The target was a phosphoribosyltransferase domain-containing protein.

Target sequence: MFRDRADAGERLARGLNRYAGRADAAVLAVPRGGLPVAEIVARELNLPLDVVLTKKIGHPEDPESAMGAVSLTGVAMRPPSGVPPGYIEAEIARLRAVLRKRDKMYRGGRPAVEIAGRTVILVDDGAATGMTLLSAVELLRQDGVRRVVIAVPVASRAALEALKERCDEFVCLGEAGDLMSVSDSYRDFAQVTDEQAVSILRAARS

Starting minibinder sequence: MIYEEEEYENGSRYVIGRSEDGTEYEMYFIDPNGDVLIRYINRSPDDERSDEEIEEELRELAEELAEEAR

Structure prediction before any mutation:
């Protein structure tokens, strides 16, 4: 379907043309794979580009079972049971140390794009379960974002159902079949490195 | 859901749905090559667009996509 993430970004931007040039909108990418898509969207729409930096908070006995998510400025939690009282606080501190390093890596000391009171177009290269995007929406709303638009080239049915009622707008260019992965929608889906993602963001903000 | 649908001469098609209370919209567009755009809108209480404005924006998007499919 898509040649690569840039091709997907070009097609995705066409579904978002109503946001072109809006002073109250910005494009935020889920790193790393979202950056090549979001770069094209931001360029085509003439909007600022930045990243959303979050980490999931895993259950101590089952790290794959996320209990919530954290950003530098917010925490989104589902009430846990059976978790020691100090675990959550310690884990948030640990994860924020990781997020501070990623913030320096991506932004190089430059401040984040202002998003309070604005529309954020949240972009990834696809949505498998939708959980990363759901957590990001909640954290963005805690940061005062007025509207969240989720835009992905492809989403599983499960992700589409999870996301469509949890954001202000949802846009995609295809639904992946039950047995298909996000990568099946791309001819070229090479892993995006930190260096590549950082380079994309810094070039867009220079 | 209240649905509107249209088919263009080149074989492109759209469906636009609106909930009865006007708080939710959905759009499905498909061109003759099988390329798709899917869009959902959940209106917040402070969304200043009228029902007519949202529907017209979706129709204009469908027209643009149909023209590009040639």

All structures and outcomes here were predicted rather than measured, and real binding may differ.

The first candidate changed the binder's Val15 to Ile in strand 2 and Tyr25 to Phe in strand 3, two positions with no steady target contact. The predicted hold was neither tighter nor looser. The new residues made no steady contact either, which probably explains the tolerance. The starting design remained the reference, the best design so far and the basis for the next candidate.

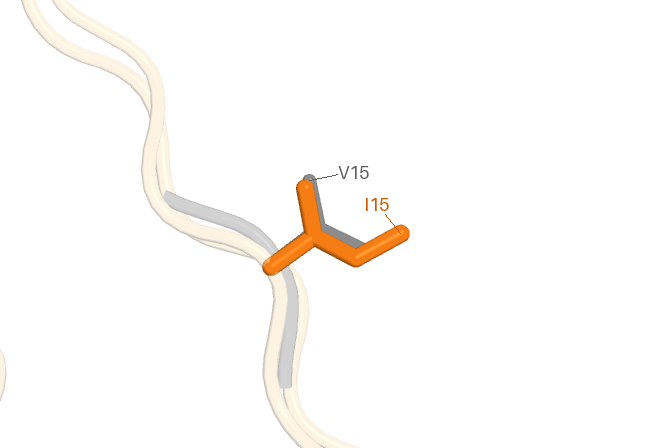
Val15 to Ile, with the old side chain gray and the new one orange; target residues, blue in close-ups, were too distant to draw. Throughout, dashed lines are the polar contacts of just the one model drawn; the description keeps to bonds found in a majority of the models.

Consider next Ser44 to Pro, in a loop that grazed the target's Arg147 and Asp168, with Glu68 to Ala, at a helix position salt-bridged to target Arg14. The pair tended to leave predicted binding alone. Pro44 rested against Arg147 while Ala68 lost contact, so either the effects offset each other or neither mattered much. Neither was kept.

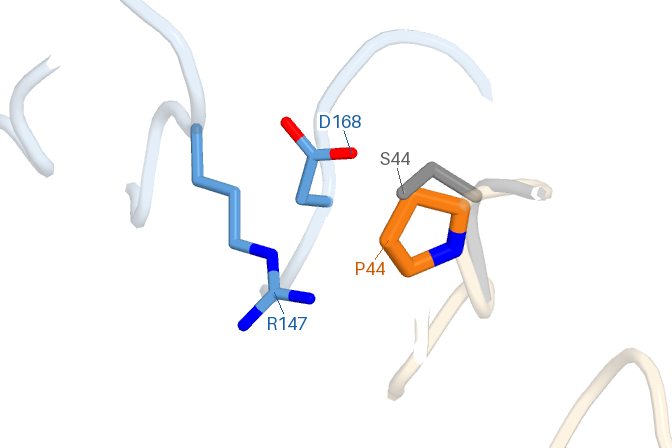
Ser44 to Pro, beside target Arg147 and Asp168.

In binder strand 4, Ile38 lay against the target's Cys172 and hydrogen-bonded to it backbone to backbone, as neighboring strands in a sheet do. Ile38 to Met weakened predicted binding and was set aside. Met38 kept those interactions and also reached target Leu160 and Ala176, so the contacts did not explain the decline.

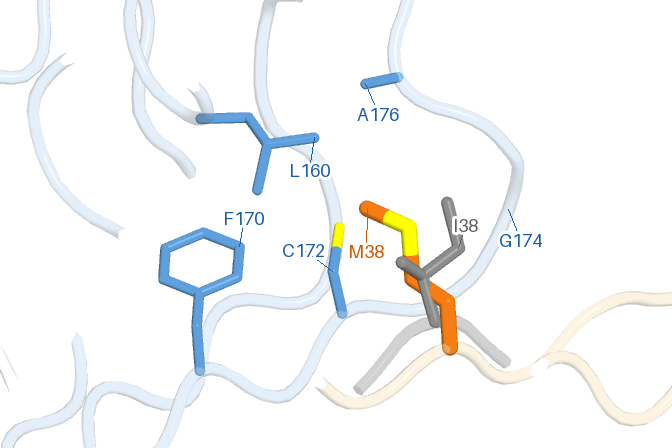
Ile38 to Met, among target Leu160, Phe170, Cys172, Gly174 and Ala176.

Ile38 to Lys, at the same site beside target Cys172, came with Glu57 to Arg, which replaced the helix's salt-bridge partner for target Arg18. With these mutations the modelled interaction was severely undermined, and the reference stood. The binder could no longer be placed reliably. A charge near nonpolar side chains and an arginine facing another arginine were both plausible causes.

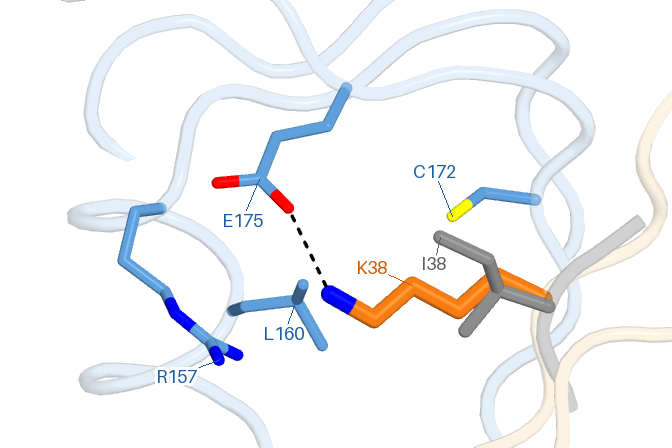
Ile38 to Lys, with target Arg157, Leu160, Cys172 and Glu175.

The next changes were Ile41 to Thr, where strand 4 leaned on target Glu169, and Glu57 to Asp, opposite target Arg18. The expected hold was looser, and both were dropped. Thr41 stayed against Glu169 and added a hydrogen bond to it, and binder Leu65 met target Arg14, but Asp57 made no steady contact. Aspartate, one carbon shorter than glutamate, may have had the charge without the reach, though the threonine could have contributed too.

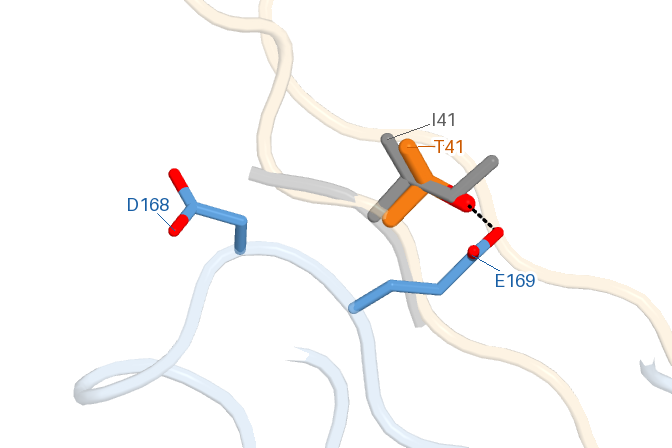
Ile41 to Thr, near target Asp168 and Glu169.

Take Asn42 to Met together with Asp47 to Asn. In strand 4, Asn42 hydrogen-bonded to the backbone of target Lys164 and Cys167 and paired its own backbone with target Asp168, while the loop residue Asp47 formed a salt bridge with target Arg147. The combination tended to worsen predicted binding and was not kept. Met42 only brushed Asp168, and Asn47 had no steady partner. Methionine cannot donate hydrogen bonds from its side chain and asparagine carries no charge, so either substitution could have been costly.

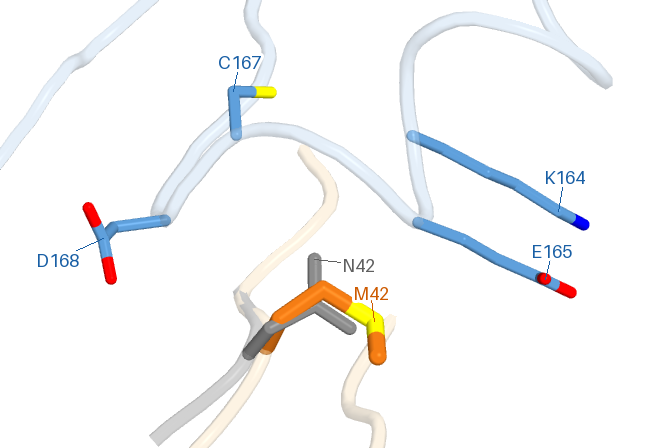
Asn42 to Met, with target Lys164, Glu165, Cys167 and Asp168.

Ile38 to Val and Ile41 to Met altered the strand residues touching target Cys172 and Glu169, respectively. Together they weakened computed binding, leaving the reference in place. Val38 kept its backbone bond but lost its packing against Cys172, while Met41 still touched Glu169. Elsewhere, binder Val36 gained packing and a backbone bond with target Gly174, binder Leu65 reached target Arg14, and binder Leu61 left target Gly15. Valine may have been too small, but its effect was not isolated.

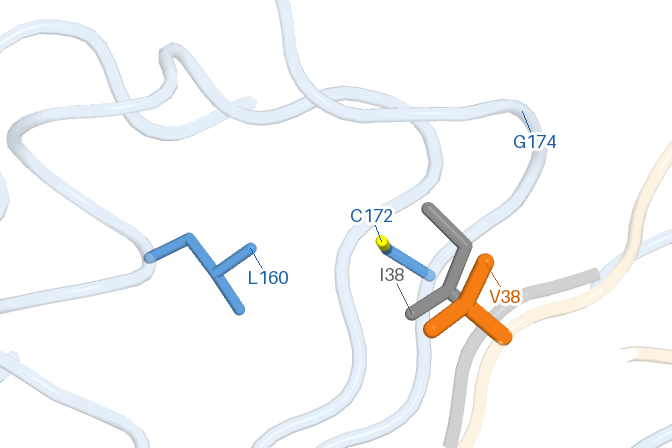
Ile38 to Val, beside target Leu160, Cys172 and Gly174.

Leu37 to Val shortened a strand 4 side chain resting on target Leu173, and Asp46 to Glu lengthened a loop residue that skimmed target Arg146 and Arg147. Owing to this pair, the predicted interaction was badly undermined, and both were discarded. No dependable binding arrangement emerged, so lost leucine-to-leucine packing was only a possible explanation.

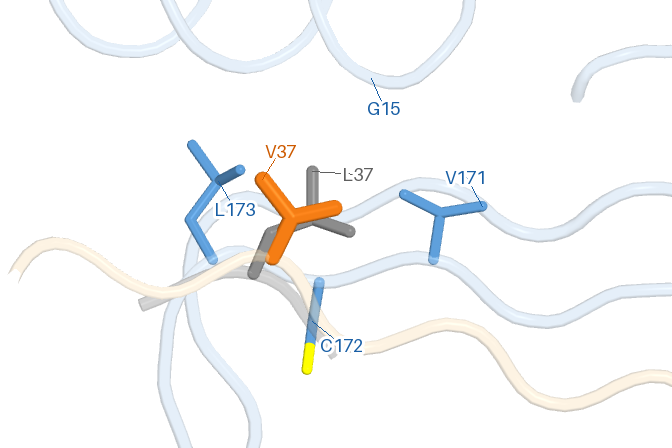
Leu37 to Val, with target Gly15, Val171, Cys172 and Leu173.

Another candidate combined Tyr40 to Gln with Leu61 to Phe. Tyr40, in strand 4, lay across the target's Leu160, Lys164 and Phe170 and shared a backbone bond with Phe170; Leu61, in the helix, sat against target Gly15. The modelled hold was far looser, and the reference stayed. The binder's position was too uncertain to read contacts from. Glutamine may have failed to replace the ring's broad surface, or phenylalanine may have crowded the target's helix.

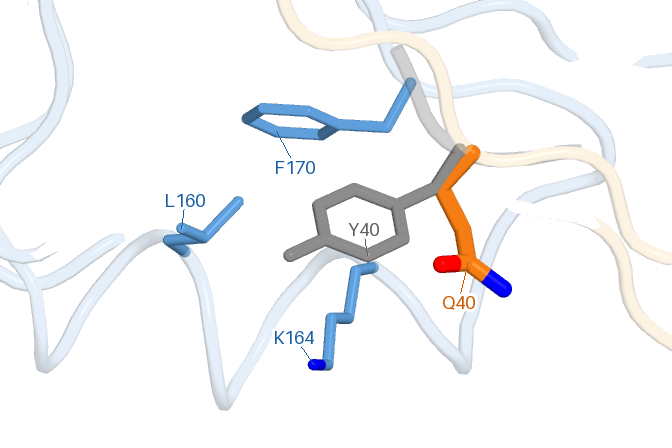
Tyr40 to Gln, facing target Leu160, Lys164 and Phe170.

Now consider Glu24 to Lys in strand 3, where the binder's glutamate sat close to the target's Glu165. This mutation tended to improve predicted binding, and the candidate became the reference. Lys24 formed a salt bridge with Glu165. As nothing else was mutated, the gain most likely came from turning repulsion between like charges into attraction.

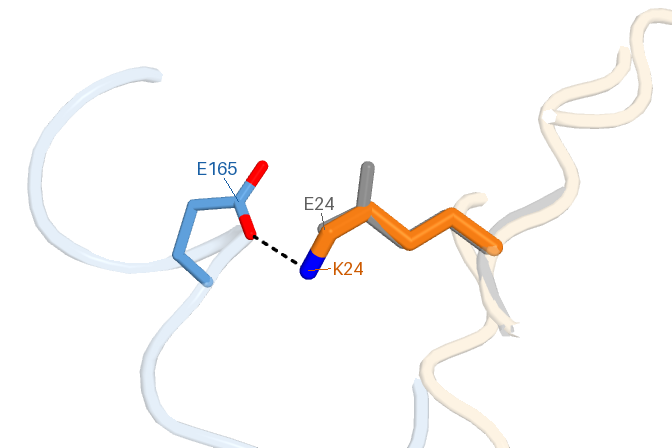
Glu24 to Lys, opposite target Glu165.

On that background, Asn42 to Glu replaced the amide that bonded to the backbone of target Lys164 and Cys167. It weakened predicted binding and was not retained. Glu42 preserved the backbone pairing with target Asp168, but lost the other bonds and brought a negative charge near target Glu165. Like methionine earlier, glutamate lacks a side-chain hydrogen-bond donor, which suggested that this site needed one.

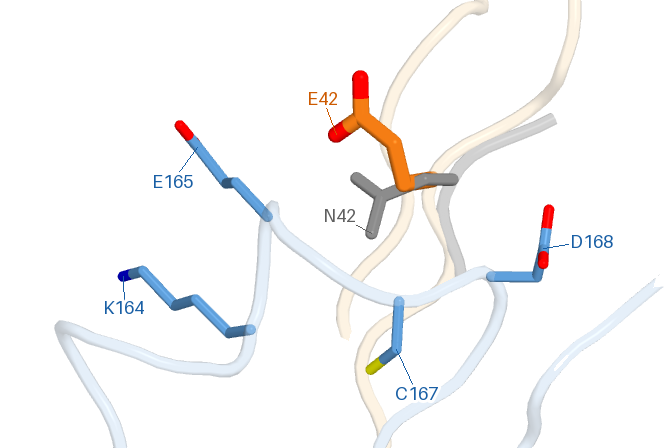
Asn42 to Glu, with target Lys164, Glu165, Cys167 and Asp168.

In the binder's helix, Glu57 to Lys reversed the charge paired with target Arg18, and Glu64 to Asp shortened a residue in glancing contact with target Asn17. With both changes, the computed interaction was greatly undermined, and neither was carried forward. Neither new residue held a steady contact. Every candidate that replaced Glu57 had fared worse, pointing to its salt bridge, although each had also carried a second mutation.

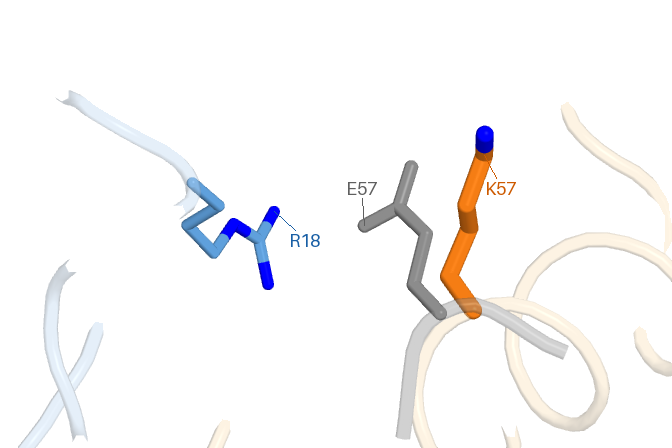
Glu57 to Lys, near target Arg18.

The next change was Val36 to Ile, where strand 4 lightly touched target Cys172 and Leu173. The expected hold was about the same, so the reference kept valine. Ile36 settled against target Leu173 and Gly174, but extra packing at this end of the strand apparently added little.

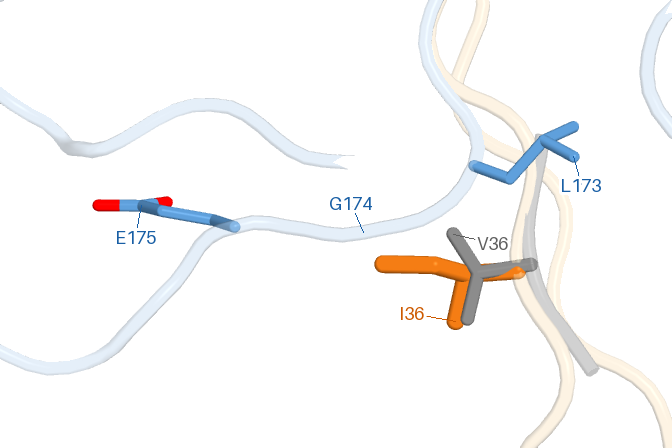
Val36 to Ile, alongside target Leu173, Gly174 and Glu175.

Consider Ile38 to Val again, at the contact with target Cys172, now joined by Arg49 to Asp, whose original loop arginine lay near the target's positively charged Arg18 and Arg147. These tended to worsen modelled binding and were left behind. Val38 again kept only its backbone bond, Asp49 scarcely reached Arg18, and binder Asp46 lost a salt bridge to target Arg146. Any relief from repulsion was perhaps outweighed by those losses.

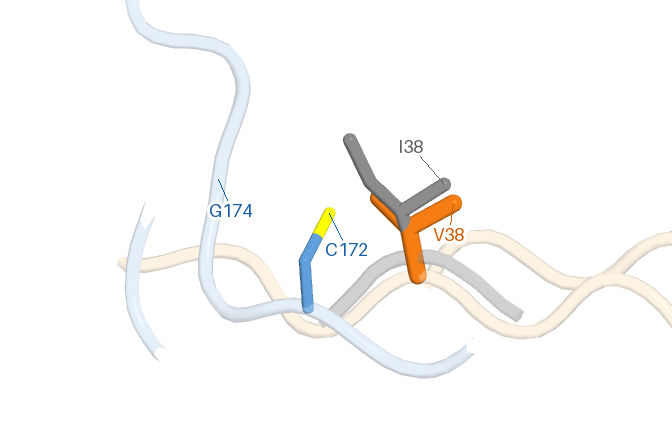
Ile38 to Val, next to target Cys172 and Gly174.

Asp35 to Asn neutralized a strand 4 residue salt-bridged to target Arg11, while Ile38 to Met revisited the position against target Cys172. The pair strengthened predicted binding and joined Lys24 in the reference. Asn35 hydrogen-bonded to Arg11, and Met38 kept its backbone bond while nestling against target Leu160, Cys172 and Gly174. Methionine alone had hurt the starting design, so the gain could have come from Asn35 or from how Met38 fitted in its new context.

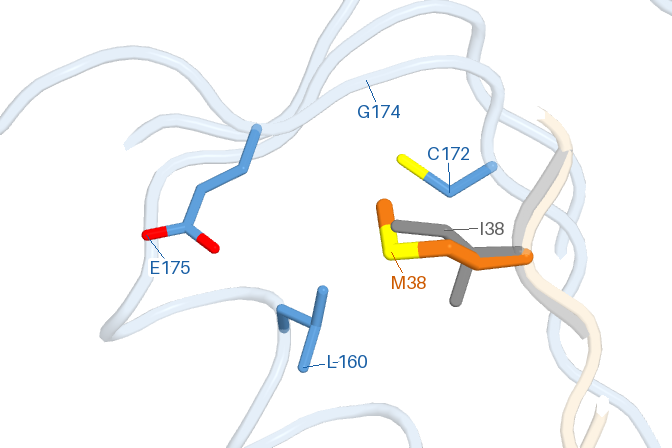
Ile38 to Met, among target Leu160, Cys172, Gly174 and Glu175.

Tyr25 to Phe, at a position without steady target contact, was paired with Arg39 to Lys in strand 4. Arg39 touched target Val171 and formed a salt bridge with target Glu169, but sat near the like charge of target Arg18. Through these mutations the predicted interaction was reinforced, and both were kept. Lys39 retained the bridge and the Val171 contact, pressed against Glu169, and no longer crowded Arg18. It also restored a hydrogen bond to the backbone of target Gly15 that arginine had made in the starting design. Phe25 again had no steady contact, making lysine the likelier contributor, though it was never tested alone.

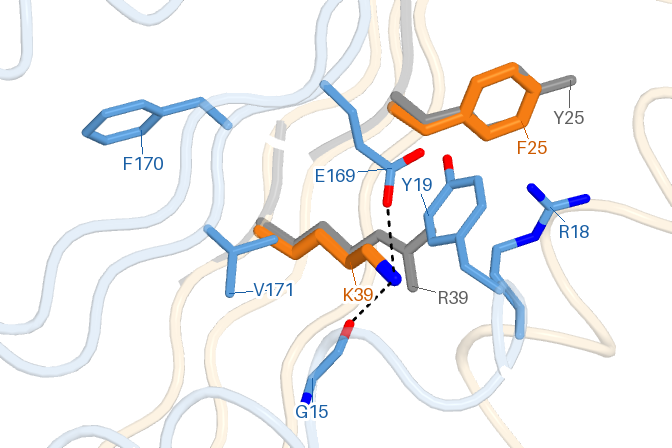
Arg39 to Lys and Tyr25 to Phe, with target Gly15, Arg18, Tyr19, Glu169, Phe170 and Val171.

That candidate was the best overall, carrying Glu24 to Lys, Tyr25 to Phe, Asp35 to Asn, Ile38 to Met and Arg39 to Lys. It was predicted to bind far better than the starting design, with a confidently modelled interface.

Final sequence: MIYEEEEYENGSRYVIGRSEDGTKFEMYFIDPNGNVLMKYINRSPDDERSDEEIEEELRELAEELAEEAR

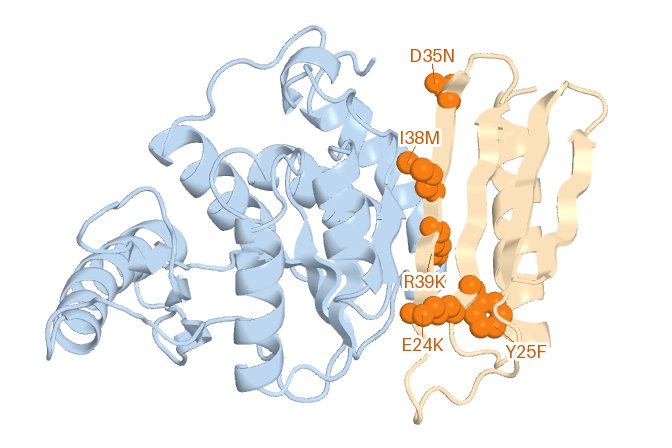
The final complex, with the target pale blue, the binder pale orange and the side chains that differ from the start as orange spheres.

The predictions favored a binder whose strand 4 paired with the target's backbone from Asp168 to Cys172, through binder positions 38, 40 and 42. Along that strand they favored leucine at 37, a nonpolar side chain larger than valine at 38, an aromatic ring at 40, isoleucine at 41 and a hydrogen-bond donor, asparagine, at 42. Methionine at 38 was favored only alongside Asn35 and Lys24.

Around the strand, they favored matched charges: most clearly lysine at 24 facing target Glu165, and probably lysine at 39 facing target Glu169 and glutamate at 57 reaching target Arg18. They disfavored acids near target Glu165, and candidates with a charge at 38, smaller side chains at 37, 38 or 40, or a shortened or positive residue at 57. Apart from the acids, those warnings rested on paired mutations and were correspondingly less certain.